Student: The target is a nucleotidyltransferase substrate binding protein like protein: MRDDSLRFQDIQSAIENIEKYSKCTRQEFMQNELLQVWVVHHLQMIGKAARGISSESRERLSSIPWPKIIGLRNILVHHYFSIDPEEIWRVLEMDIPKLKADLEKITASTNGKDK
The starting design is a nanobody: EVQLVESGGGLVQPGGSLRLSCAASGRTDWFIAMAWYRQAPGKGRELVAGIMIVANPEYADSVKGRFTISRDNAKNTLYLQMNSLRPEDTAVYYCAALADDDEPITLDDPEQYNYWGQGTLVTVSS
How does it sit?

Tutor: All structures and binding outcomes here are computed, not measured. Numbering runs sequentially along each chain, without an antibody scheme. In the binder's CDR1, W30 lies against target P65 and P67, and I32 against target K68 and G71. CDR2 covers target L72 and I75 with M52, I53 and V54, and pairs its backbone with target S82 and D84. CDR3 meets target N74, I75, H78 and H79.

Student: Binder I53 rests on target K68, L72 and I75. Which way does I53Q move binding?

Tutor: Downward: predicted binding deteriorates, and no reliable pose emerges. A polar amide probably suits this greasy patch poorly, so I53 stays.

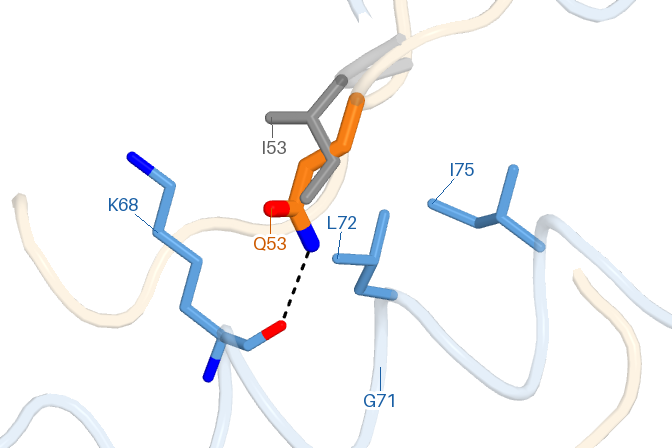
I53Q, with the old side chain gray, the new one orange, and target K68, G71, L72 and I75 blue. These views use one predicted model apiece and draw its polar contacts as dashes; the description keeps to bonds found in a majority of the models.

Student: Binder D29 only grazes target P65 and K68. Does D29P weaken the interaction?

Tutor: No, the modelled interaction is essentially unaffected. Proline makes no lasting contact. Target K68 trades binder I32 and I53 for W30, while binder V54 reaches target I75 and binder A55 reaches target S82. The edit is not kept.

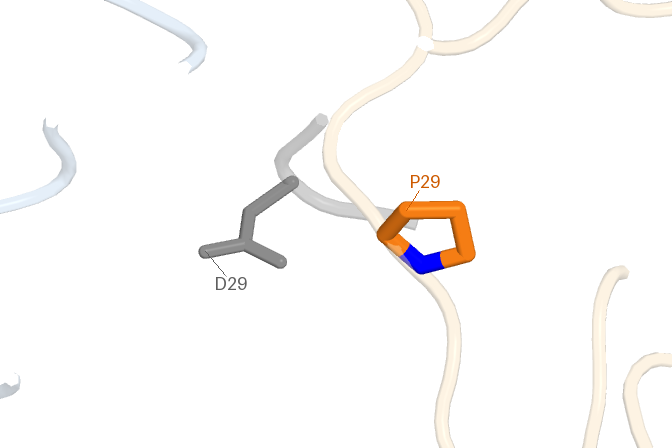
D29P, with the old binder overlaid on the new pose and no target residue near enough to draw.

Student: How would you rate D29G, at the same lightly touching position?

Tutor: Neutral, most likely, for predicted binding. Glycine also lacks a steady contact, and target K68 again shifts toward binder W30. This position seems too peripheral to matter much. The start remains the best design so far.

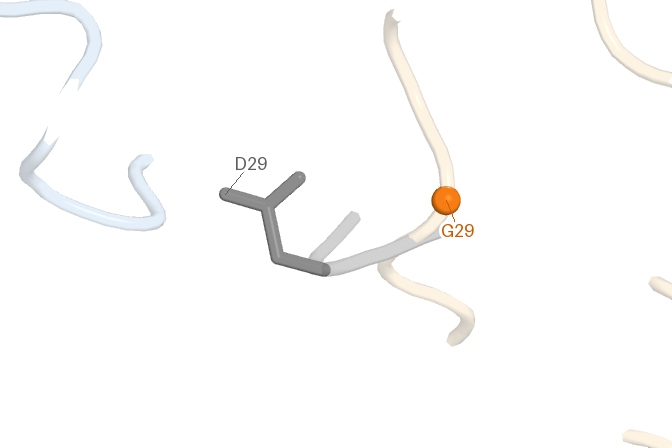
D29G, with the old binder overlaid on the new pose and no target residue in drawing range.

Student: Binder A55 brushes target S82, I83 and D84. Does A55L help or hurt?

Tutor: Neither, by prediction. Leucine settles against target I75, H79, S82 and I83, but the extra contact brings no clear advantage, so alanine stays.

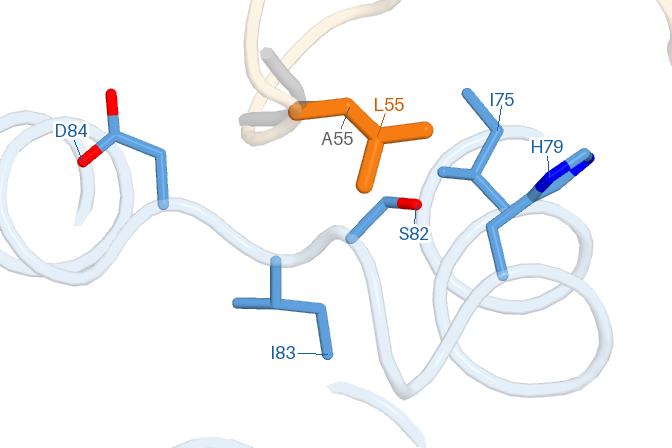
A55L beside target I75, H79, S82, I83 and D84.

Student: Binder I32 sits on target K68 and G71, while binder R27 and A99 skim target S62 and P67, respectively. What happens to affinity with R27H/I32W/A99V?

Tutor: Predicted affinity falls, and the mutant cannot be placed reliably. Tryptophan may be too bulky against the helix at target G71, though no single edit can be blamed. All are dropped.

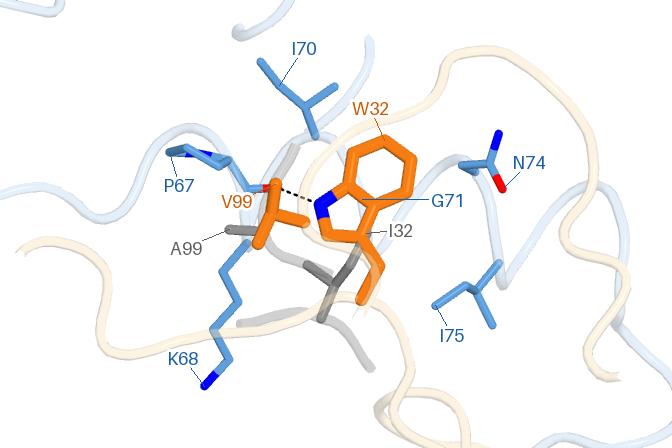
I32W and A99V near target P67, K68, I70, G71, N74 and I75.

Student: Binder V54 nestles among target L72, E87 and I88, its backbone hydrogen-bonded to that of target D84. Does V54N gain or lose affinity?

Tutor: It loses a great deal of predicted affinity, leaving no trustworthy pose. Burying a polar amide against leucine and isoleucine is probably costly. Valine stays.

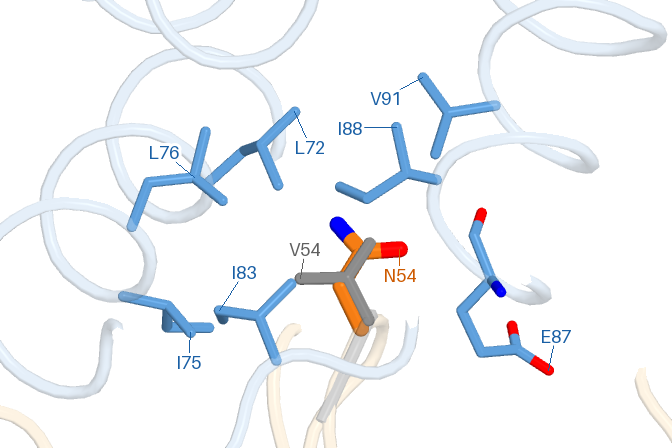
V54N, overlaid on the earlier design's pose, among target L72, I75, L76, I83, E87, I88 and V91.

Student: Besides binder I32 on target K68 and G71, binder E103 bonds through its backbone to target N74, and binder P104 leans on target H78. Which way does I32V/E103R/P104R move binding?

Tutor: Neither way, in the predictions. Valine only grazes target G71 and I75, while the arginines preserve the backbone bond and the packing, which may explain the tolerance. None is carried forward.

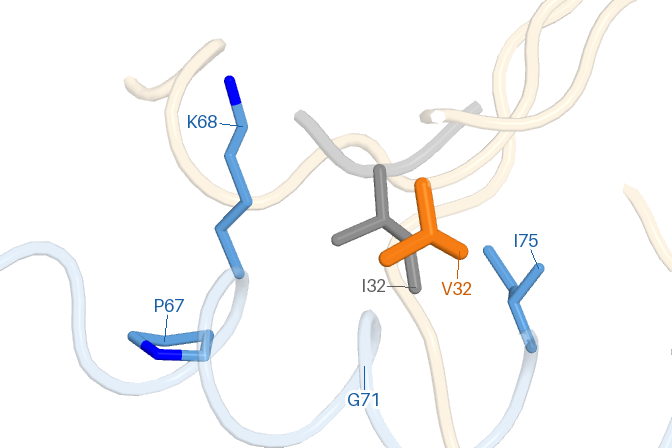
I32V near target P67, K68, G71 and I75.

Student: Binder N56 hydrogen-bonds with the backbone of target S82. Does N56R weaken the interaction?

Tutor: No, the modelled interaction tightens. R56 keeps the backbone pairing with target S82, bonds to the backbone of target I83 and lies against target D84. Its length and positive charge plausibly suit this acidic loop. Binder D101 also gains contact with target P67 and I70. This becomes the best design so far.

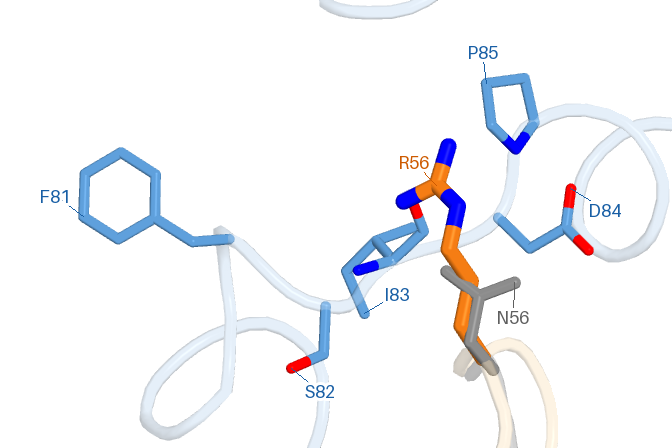
N56R beside target F81, S82, I83, D84 and P85.

Student: Binder D100 has no lasting contact with the target. How does D100S rate?

Tutor: Beneficial, most likely: computed binding improves, and the edit is kept. Serine makes no steady contact either, so the effect may be indirect, perhaps through loop shape or lost charge. Elsewhere, binder R27 bonds to the backbone of target S62, and binder I32 regains contact with target K68, lost with N56R.

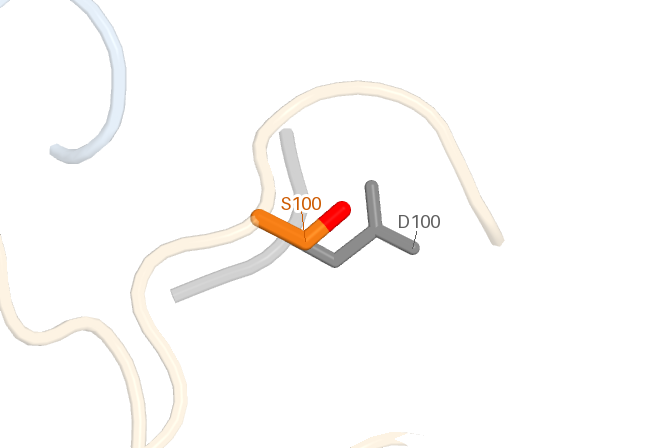
D100S, with no target residue close enough to draw.

Student: Binder M52 lies on target I75 and H79, and binder P104 on target H78. Binder D101 forms a salt bridge with target R58 and touches target P67 and I70. Does M52S/D101L/P104L help or hurt?

Tutor: It hurts predicted binding badly, and no dependable pose remains. Losing methionine's hydrophobic bulk or aspartate's charge could matter, but the effects cannot be separated. The mutant is set aside.

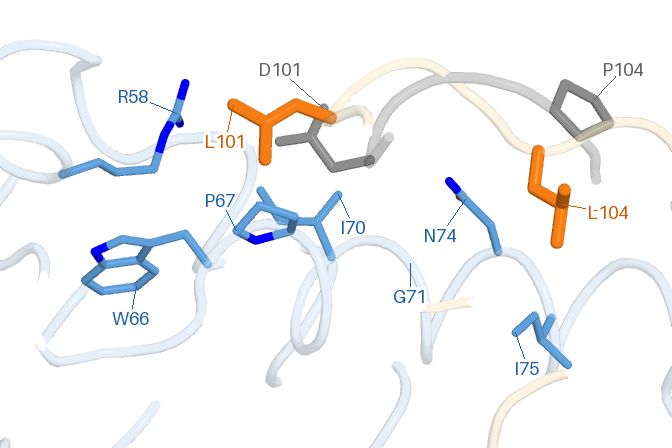
D101L and P104L with target R58, W66, P67, I70, G71, N74 and I75.

Student: Binder I105 presses on target I75, and its backbone bonds to target H79. How does I105W change affinity?

Tutor: Predicted affinity falls. Tryptophan still reaches target I75, but the hydrogen bond disappears, perhaps because the large ring displaces the backbone. Isoleucine stays.

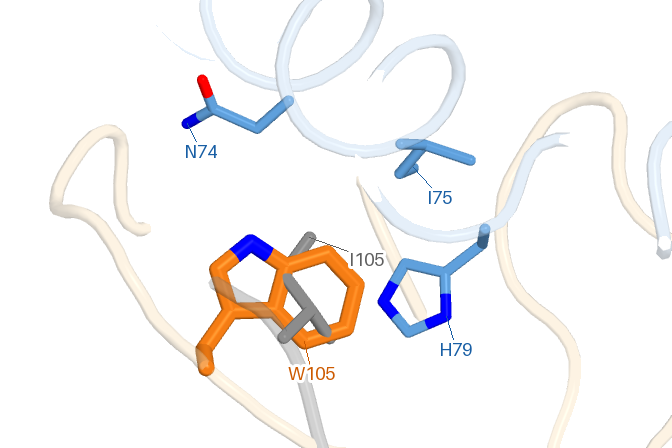
I105W beside target N74, I75 and H79.

Student: Binder F31 skims target K68, binder I53 rests on target K68, L72 and I75, and binder P104 meets target H78. Does F31L/I53L/P104Y gain or lose against the best design so far?

Tutor: It gains predicted affinity, and all three edits are kept. L31 still skims target K68, L53 covers target K68 and L72, and Y104 lies on target H78. Binder I32 picks up target I75, and binder E103 forms salt bridges with target R51 and R73. Those charge pairs may contribute, but the credit belongs to the edits jointly.

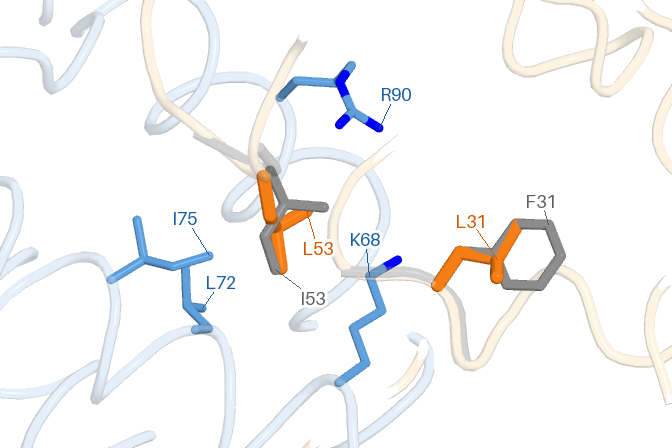
I53L and F31L near target K68, L72, I75 and R90.

Student: Binder L53 now covers target K68 and L72, binder V54 meets target L72, E87 and I88, and binder S100 brushes target P67 and G71. Which way does L53Q/V54A/S100R move binding?

Tutor: Downward, by prediction. Q53 touches target K68, L72 and I75 and bonds to that lysine's backbone. A54 keeps only its backbone bond to target D84, and R100 finds no steady partner. Losing valine's packing is a plausible cause, though not isolated here. None is kept.

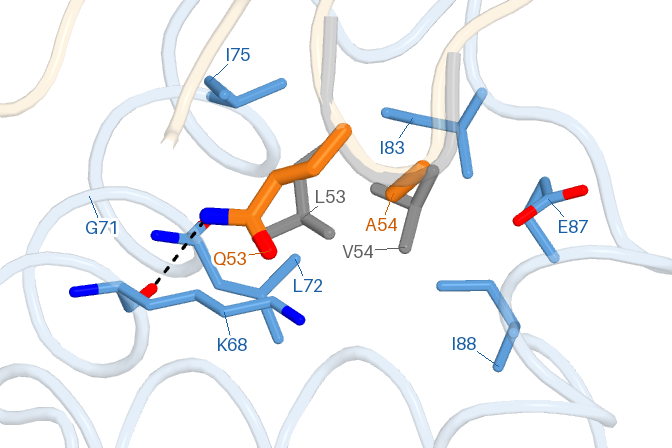
V54A and L53Q among target K68, G71, L72, I75, I83, E87 and I88.

Student: With binder S100 only brushing target P67 and G71, does S100M weaken the interaction?

Tutor: Yes, the modelled interaction weakens sharply. Methionine makes no lasting contact. Binder E103 loses its salt bridge to target R73, and binder I32 and A55 leave target I75 and S82, respectively. A longer side chain may disturb the loop, but its own contacts don't explain the drop. Serine stays.

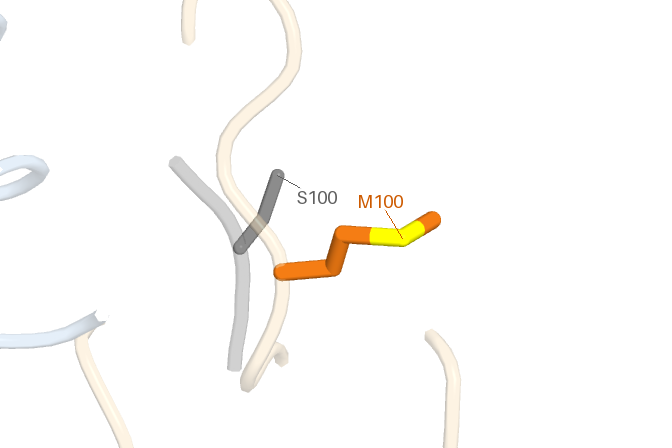
S100M, with no target residue within drawing distance.

Student: Binder V54 still sits among target L72, E87 and I88. How do you rate V54Y?

Tutor: Very harmful, most likely, for predicted binding. Tyrosine keeps the backbone bond to target D84 and touches target L72 and E87, but swaps target I88 for V91. Binder R27 loses target S62, and binder I32 loses target K68 and G71. The ring probably overfills the site and shifts CDR1, so valine stays.

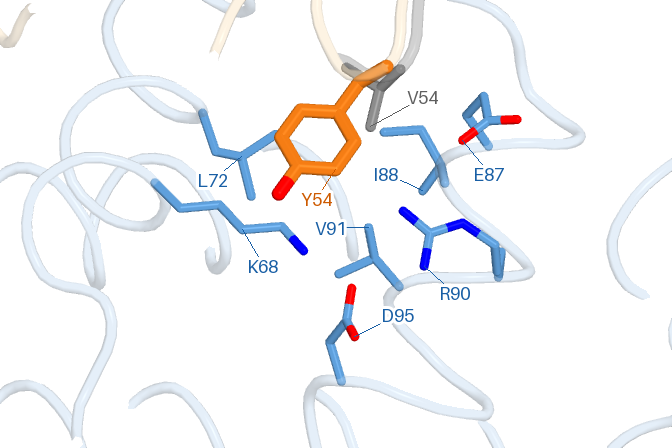
V54Y among target K68, L72, E87, I88, R90, V91 and D95.

Student: Which design ranks highest overall?

Tutor: The one carrying F31L/I53L/N56R/D100S/P104Y, with a confidently modelled interface and far better predicted binding than the start: EVQLVESGGGLVQPGGSLRLSCAASGRTDWLIAMAWYRQAPGKGRELVAGIMLVARPEYADSVKGRFTISRDNAKNTLYLQMNSLRPEDTAVYYCAALASDDEYITLDDPEQYNYWGQGTLVTVSS

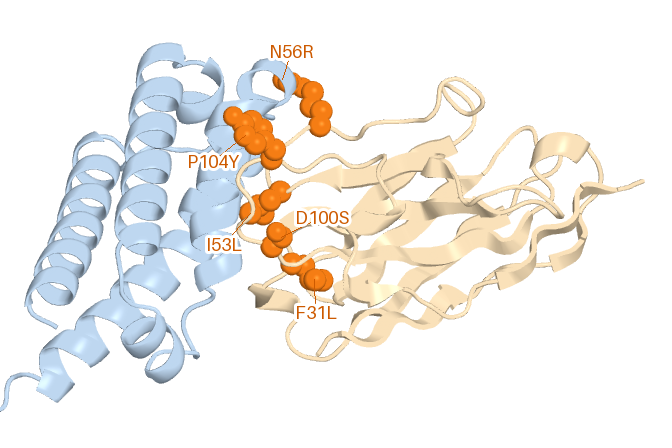
The final complex, with the target pale blue, the binder pale orange, and side chains that differ from the start as orange spheres.

Student: What does this target want from a binder?

Tutor: The predictions favor moderately sized hydrophobic side chains over the helix bearing target G71, L72 and I75, supplied by binder I32, M52, L53, V54 and I105, with binder W30 on the nearby target prolines. Along target S82 to D84, they favor backbone pairing and an arginine at binder position 56. In CDR3 they favor serine at 100, and the best design places acidic E103 against target R51 and R73 and Y104 on target H78, though neither residue's contribution is isolated.

They argue against polar amides at binder 53 and 54, large rings at 54 and 105, and methionine at 100. Proline or glycine at binder 29, or leucine at 55, brings no expected gain.